The binder covers a mostly helical patch near the C-terminus of a 5'-deoxynucleotidase from the bacterial candidate phyla, a surface that mixes lysines with small nonpolar side chains. All structures and binding changes here are computational predictions, and none has been observed in the laboratory.

The target: MPDIDWEKIVKFVSEIYMLKRNRHEGFRLAGVEHPDSLADHITIAAQLAYIIGELEGLDGKTCATMVIFHDNGEVRTTDQHKVAARYIDKDKAEHQALTDQMDFLPPAIRTKIIDLYDQCENHSSPEGIVAKDADWLEAALQAKIYSEQGYQNLETWVQNVSQSLKTKSAKKLLAQIKVMDNFTTVWWKGLNISREEVYGK

The starting binder, a nanobody: QVQLVESGGGLVQAGDSLRLSCAASGRTESLLVMGWFRQAPGKERERVASIDVESGRTDYADSVKGRFTISRDNAKRTLYLQMNTLKPEDTAVYYCAAVDDLQDMYWGQGTQVTVSS

Computed backbone of the complex, before any changes:
Amino acid sequence: MPDIDWEKIVKFVSEIYMLKRNRHEGFRLAGVEHPDSLADHITIAAQLAYIIGELEGLDGKTCATMVIFHDNGEVRTTDQHKVAARYIDKDKAEHQALTDQMDFLPPAIRTKIIDLYDQCENHSSPEGIVAKDADWLEAALQAKIYSEQGYQNLETWVQNVSQSLKTKSAKKLLAQIKVMDNFTTVWWKGLNISREEVYGK
Amino acid sequence: QVQLVESGGGLVQAGDSLRLSCAASGRTESLLVMGWFRQAPGKERERVASIDVESGRTDYADSVKGRFTISRDNAKRTLYLQMNTLKPEDTAVYYCAAVDDLQDMYWGQGTQVTVSS
């Protein structure tokens, strides 16, 4: 086995806990006071990437893994909303932050994660295209949930994502959601969850 | 890029049937999903039924299952809603809707359905 610097790996693991604390800042522009965390976003987006990847006949595991690491630079930069992006080079800063963070990892692992990150951010492979669609789709769906909670001014988010999606499967999923009444609650309003059905009384 | 025009609404008695039509024109080959919505006075618009354009799979609101049938004639570019066993609570303006592959959503101007008791 190569000589592993376990202290550096611990530093990496300690650092990525910030994904649970850092917020999805774009939603603050719409007035969402306590938006979801980057970890919340990533968890759902990775599942979407797996599903869409498999529906497209691709390796869903690769698609999901791209999403898992795609926001790691935002641990250090935070999530820079589109107004902030007018005043900073967001993409360069996030890439540099990711690259610096990867110095904690053994070179073989570092190289693999950076390659996955680059494919997603540059749309340079079919799996990268799926990963990016899933990332954008999760944001649009979260915006729809906030809208259903009463937040206003989120239509631009959904519209911008809608125009950016590339894969047939992501497009069909979003189109289906748009013709449904309430995305937040649709999963359970057909389940047999009455007291009688659950407890037999 | 897509225009939708509803027809077939009217005044009927409880228990009657009606068939709504929605003629689609423009770039209809880009449509992914179509559906019918309705809005009663003082209420929010709600989905009635939807159809996946490619597969033909249909979905319905619980309140209309078994009574309403959505269908599409690809050759005529027309969406239908067959409404059987109408109830006074079905009274609403019914809207045709469609979503294209750029995720733009299109609405018709609506057709009134009134069901008297």

Numbering runs sequentially along each chain rather than by an antibody scheme. Every residue named from 159 upward is the target's, and all lower numbers are the binder's. Each design is compared with the baseline, the best binder up to that point.

## Q103R

Q103, in CDR3, rests against target S162 and L174 and hydrogen-bonds to the backbone of K171 and A175, while its own backbone bonds to K178. Is it true that the Q103R variant and the baseline bind about equally?

No, the variant is predicted to bind far worse, and it cannot be placed reliably on the target. A long, positive side chain is probably unwelcome between two target lysines.

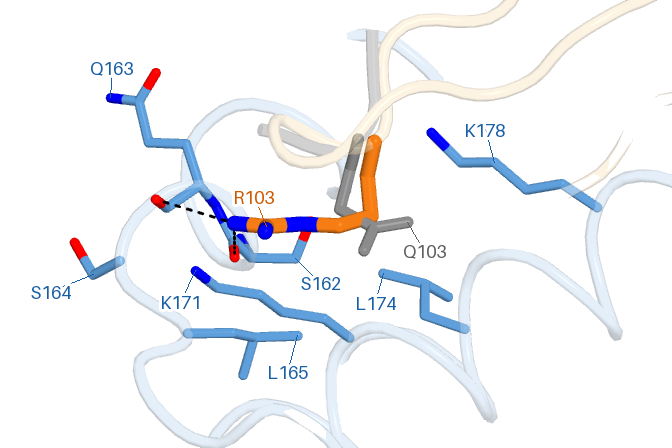
Q103R near target S162, K171, L174 and K178, with the old side chain gray, the new one orange and target residues blue. The close-ups each come from a single predicted structure, whose polar contacts are dashed; the text counts only contacts that most of the models share.

## L102V

The CDR3 residue L102 only grazes target Q163. Would the binder bind better or worse after L102V?

Neither, it should be similar, and the baseline stays. Valine brushes Q159 and Q163, so this position seems too peripheral for a shorter side chain to matter.

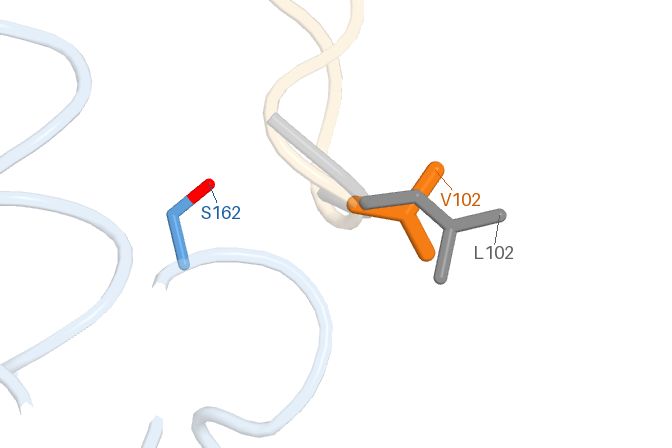
L102V beside target S162.

## V33W/E54Y

V33 in CDR1 lies against target A175 and V179, and E54 in CDR2 forms salt bridges with K168 and K172. How does V33W/E54Y compare with the baseline?

It probably underperforms by a wide margin, and no dependable binding pose emerges. Tryptophan may crowd the helix and tyrosine cannot replace the negative charge, but either mutation could be responsible.

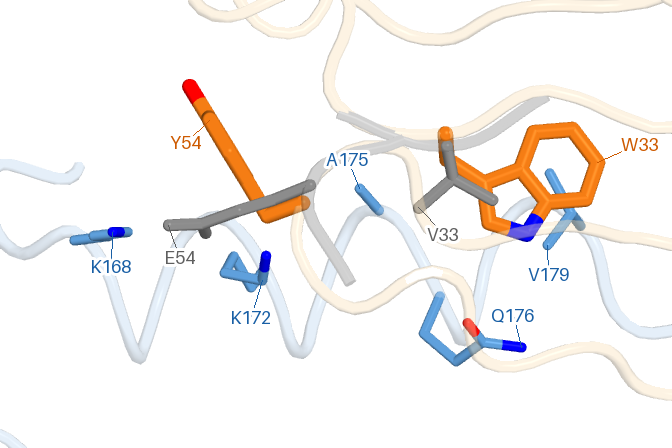
V33W/E54Y laid onto the earlier pose, near target K168, K172, A175 and V179.

## V33M/V99R

V33 touches target A175 and V179, while V99 in CDR3 sits against A175 and K178. Does the V33M/V99R variant bind about as well as the baseline?

No, predicted binding is much weaker, and the pose is uncertain. Both side chains grow where space may be scarce, and arginine could also repel K178. Their effects cannot be separated.

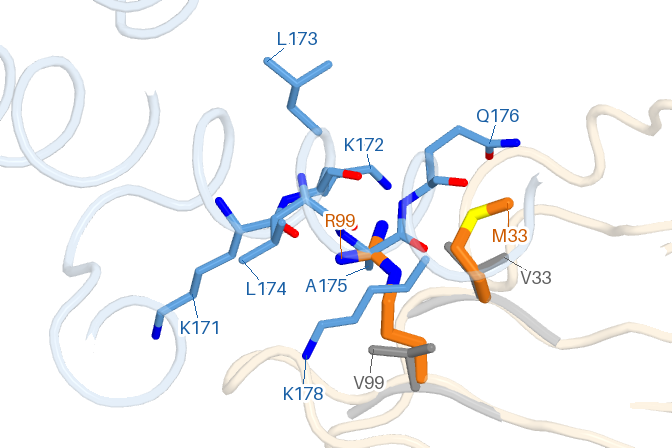
V33M/V99R laid onto the earlier pose, near target K171, A175 and K178.

## Q103L/D104L

Q103 contacts target S162 and L174 and makes hydrogen bonds along the helix, whereas its neighbor D104 just reaches Q163. Is binding better or worse after Q103L/D104L?

Better, according to the prediction, and this design becomes the baseline. L103 gives up the side-chain hydrogen bonds but nestles among S162, K171, L174 and A175, keeping its backbone bond to K178. The backbone of binder D101 also gains a bond to K171. Since L104 makes no lasting contact, a good nonpolar fit at 103 is the likelier explanation, though the pair does not prove it.

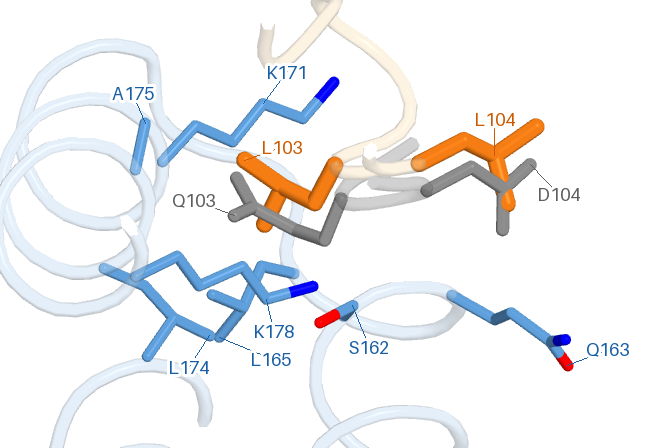
Q103L/D104L with target S162, K171, L174, A175 and K178.

## L32R/D52S

L32 in CDR1 leans on target K171 and A175, and D52 in CDR2 forms a salt bridge with K172. What does L32R/D52S do to the binder?

The variant probably falls far below the baseline, and its position on the target is unresolved. Adding a positive charge and removing a negative one could each hurt beside these lysines.

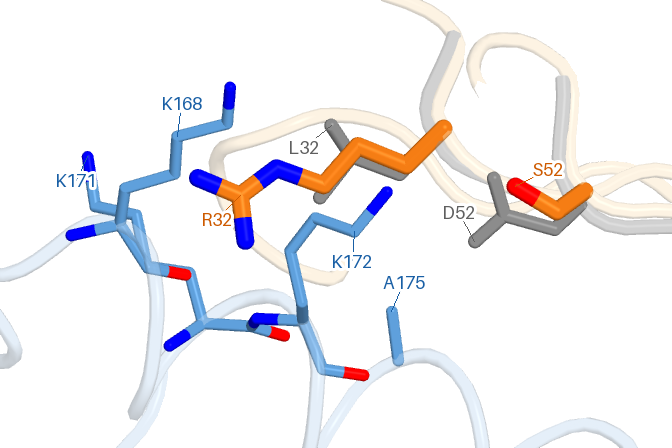
L32R/D52S laid onto the earlier pose, near target K168, K171, K172 and A175.

## L102V/L103F

L102 now skims target S162, and L103 fills the space among S162, K171, L174 and A175. Are the L102V/L103F variant and the baseline roughly equal?

They are not: the variant is predicted to be far weaker and finds no convincing pose. L102V alone made little difference on the earlier baseline, so suspicion falls on phenylalanine, whose ring may be too bulky.

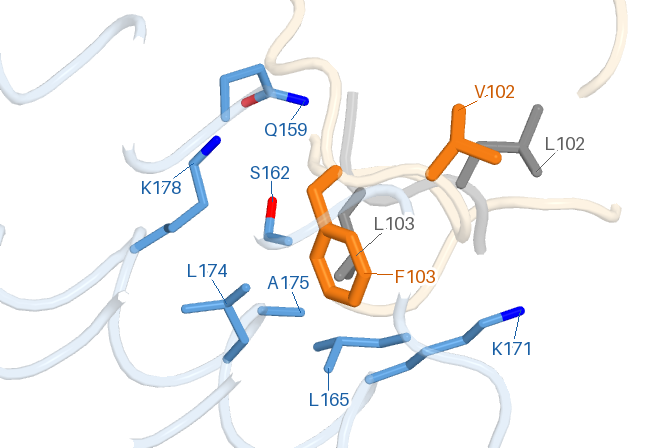
L102V/L103F near target S162, K171, L174 and A175.

## D59Y/D101R

D59 in CDR2 lightly touches target Q176, and D101 in CDR3 bonds to K171 through its backbone. Would the nanobody hold the target more tightly or less tightly after D59Y/D101R?

Much less tightly, the prediction suggests. Y59 settles against Q176, but R101 loses the hydrogen bond and only brushes K171. Reversing a charge near that lysine is a plausible cause, although the tyrosine may share the blame.

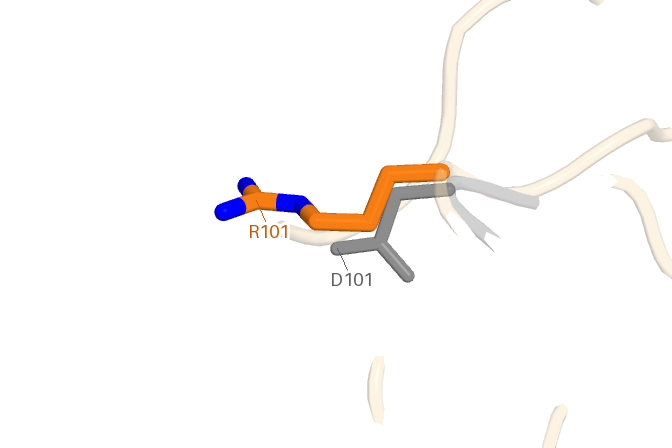
D101R, with no target residue close enough to be drawn.

## S50N

S50 in CDR2 makes only faint contact with target Q176 and V179 in the current baseline. How does S50N affect the binder?

It probably outperforms the baseline, and it is carried forward. N50 hydrogen-bonds to Q176 and sits against V179, which binder M105 now touches too. The slightly longer amide seems to span a gap that serine leaves open.

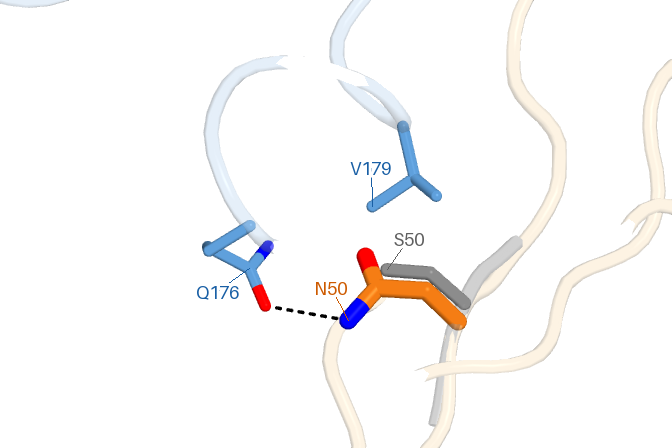
S50N with target Q176 and V179.

## R57I/L102S

R57 in CDR2 has no persistent target contact, and the backbone of L102 now bonds to target Q159. Does the R57I/L102S variant bind about the same as the baseline?

No, it is predicted to bind better, and both mutations join the baseline. I57 remains out of contact, while S102 loses the bond and merely grazes S162, so the contacts do not explain the gain. Less positive charge near a lysine-rich surface might help, but neither mutation is tested alone.

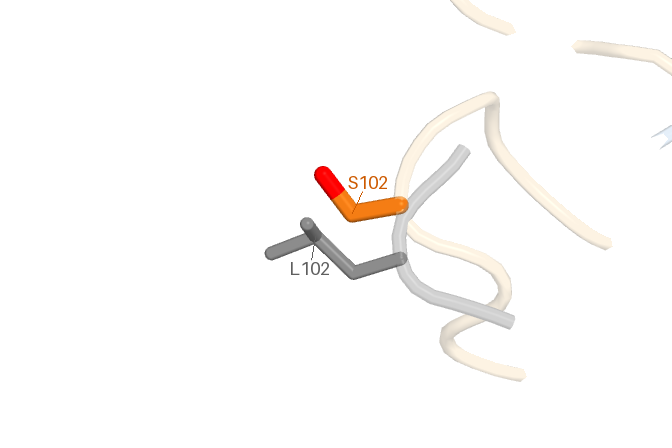
L102S, with no target residue near enough to show.

## L103E

L103 lies among target S162, K171, L174 and A175. Would the binder do better or worse with L103E?

Far worse, by the computed result. Glutamate keeps much of the packing and hydrogen-bonds to the backbone of A175, and binder E54 gains contact with K172. Yet E103 forms no salt bridge with the nearby lysines, so partly burying its charge probably costs more than the new bond returns.

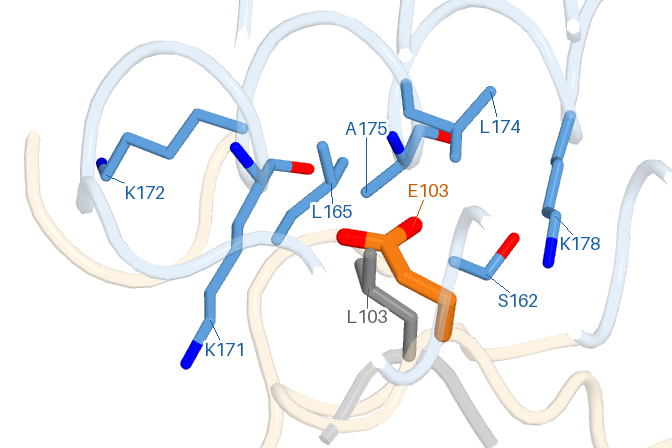
L103E among target S162, K171, L174, A175 and K178.

## S102T

S102 has just a glancing contact with target S162. How does S102T measure up against the baseline?

It probably matches it, and serine stays. Threonine touches S162 just as lightly, so its extra methyl group appears to have little to press against.

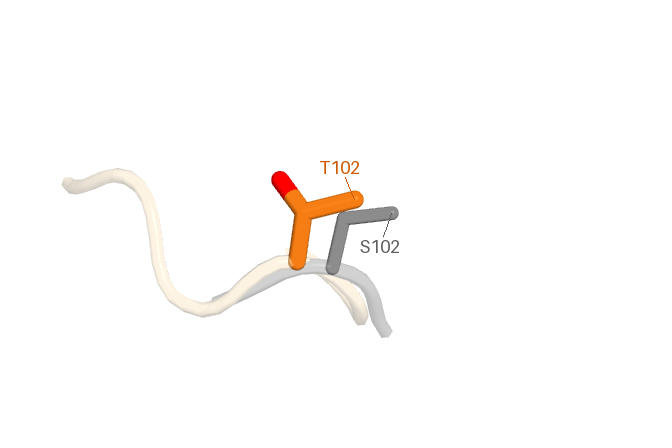
S102T, with no target residue within drawing distance.

## L103I

L103 contacts target S162, K171, L174 and A175, and its backbone bonds to K178. Is it true that the L103I variant binds about as well as the baseline?

No, it is expected to bind worse. Isoleucine trades packing against A175 for K178, while binder S102 and L104 pick up contacts with Q159. Branching closer to the backbone may suit this space less well and nudge the loop aside.

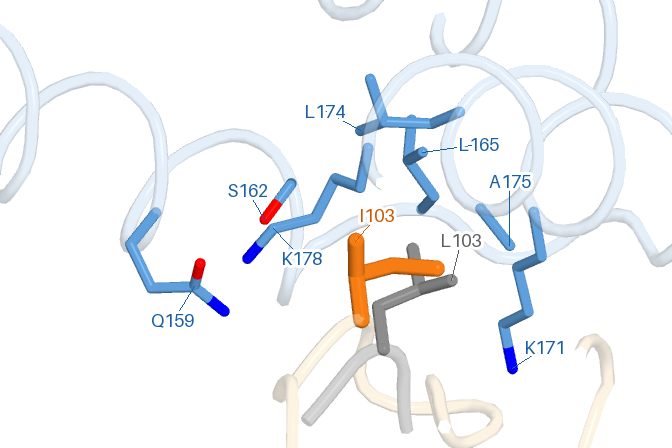
L103I with target Q159, S162, K171, L174, A175 and K178.

## D52V/L103I

D52 pairs with target K172, and L103 occupies its niche by L174 and A175. Is binding stronger or weaker after D52V/L103I?

Much weaker, in the prediction. V52 loses the salt bridge and only skims Q176. I103 keeps leucine's partners and adds packing against K178, and binder L104 reaches Q159. The drop exceeds that of L103I alone, which suggests that the charge at 52 matters.

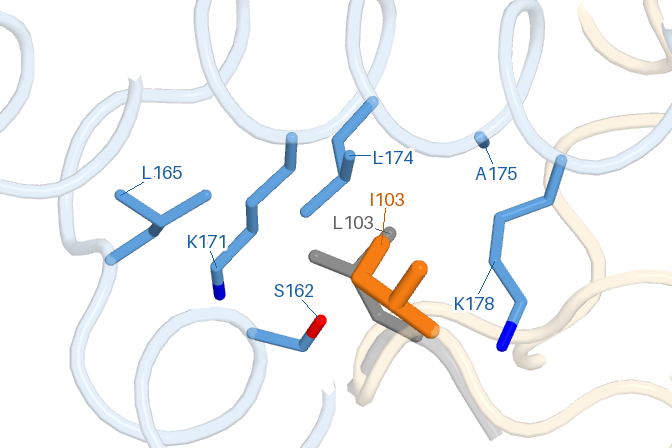
L103I beside target S162, K171, L174, A175 and K178.

## V99F/L103N

V99 rests on target A175 and K178, and L103 meets the same helix at K171, L174 and A175. How does V99F/L103N fare against the baseline?

It probably does far worse, with no trustworthy pose. Phenylalanine may overfill one site while the polar asparagine offers too little nonpolar surface at the other, and either could be enough.

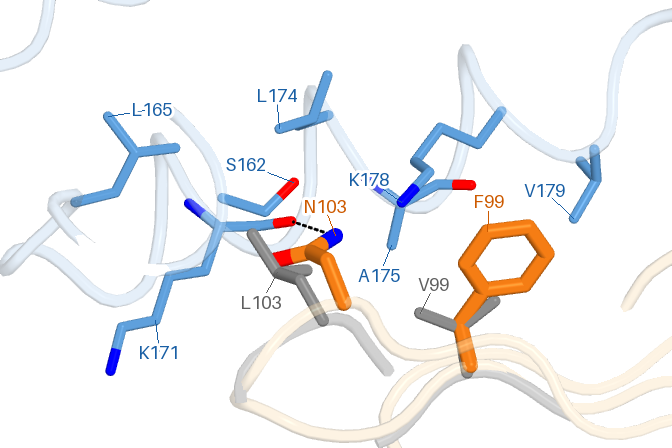
V99F/L103N near target S162, L174, A175, K178 and V179.

## V99L

V99 sits against target A175 and K178. Do the V99L variant and the baseline bind about equally?

No, the variant is predicted to bind far worse. Leucine keeps both contacts, but binder L32 loses its packing against A175, V33 against V179 and M105 against K178. One extra carbon seems to prop the surfaces apart, consistent with the poor showing of the designs carrying arginine or phenylalanine here.

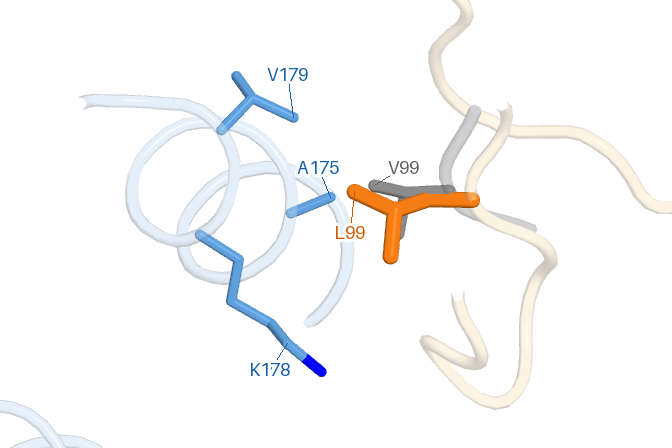
V99L with target A175, K178 and V179.

## D52N/D101S

D52 forms its salt bridge with target K172, and the backbone of D101 bonds to K171. Would D52N/D101S improve or weaken binding?

It is expected to weaken it greatly. N52 has no stable contact, S101 only brushes K171, and binder E54 loses its salt bridge with K168. Removing two negative charges probably loosens the hold on the lysines, though the share of each is unknown.

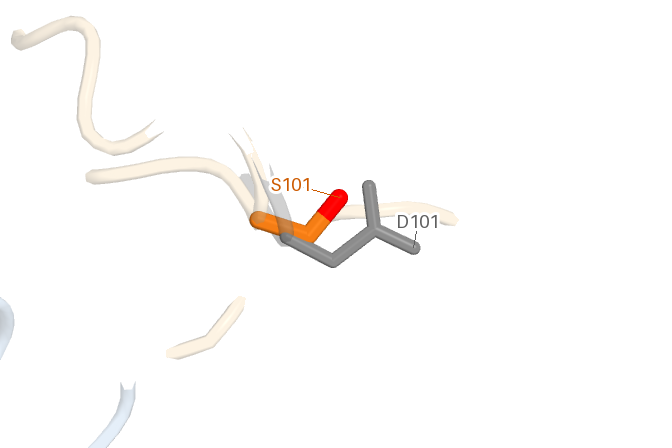
D101S, with no target residue close enough to appear.

## S102N/M105N

In CDR3, S102 grazes target S162 and M105 lies against K178. How does S102N/M105N compare with the baseline?

It probably underperforms by a long way. N102 keeps the same faint contact, while N105 hardly reaches K178. Since position 102 tolerates other small changes, the loss of methionine's packing against the lysine's carbon chain is the likelier cause.

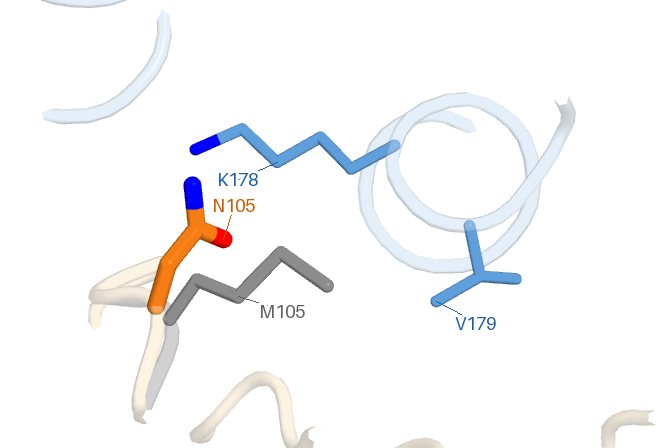
M105N with target K178 and V179.

## What the target wants

The best design overall carries S50N/R57I/L102S/Q103L/D104L. It is predicted to bind far better than the starting nanobody, with a confidently modelled interface.

Its sequence: QVQLVESGGGLVQAGDSLRLSCAASGRTESLLVMGWFRQAPGKERERVANIDVESGITDYADSVKGRFTISRDNAKRTLYLQMNTLKPEDTAVYYCAAVDDSLLMYWGQGTQVTVSS

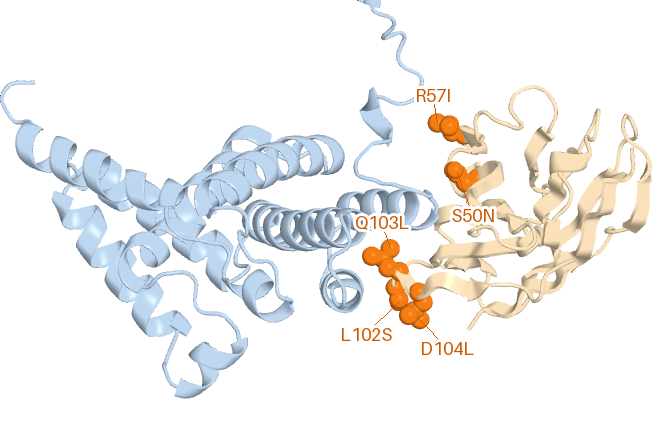
The final complex, with the target pale blue, the binder pale orange and side chains that differ from the start as orange spheres.

The predictions favor a closely fitted nonpolar center. At binder position 103, leucine suits the space among target S162, K171, L174 and A175 better than isoleucine, and much better than a charged residue. Position 99 wants the compact valine against A175 and K178, since even leucine appears too large. L32, V33 and M105 complete this packing and are worth keeping, although they are only ever changed alongside other mutations. Framework F37 against V179 and the backbone bond from R47 to D181 also contribute contacts but go untested.

Around that center, the predictions favor asparagine at 50 to reach target Q176, and the acidic D52 and E54 to meet K168 and K172. Keeping D101, whose backbone bonds to K171, also looks prudent, while position 102 has more freedom. The changes to avoid are extra bulk against the helix, a buried charge at 103, and lost acids or added arginines facing the target's lysines.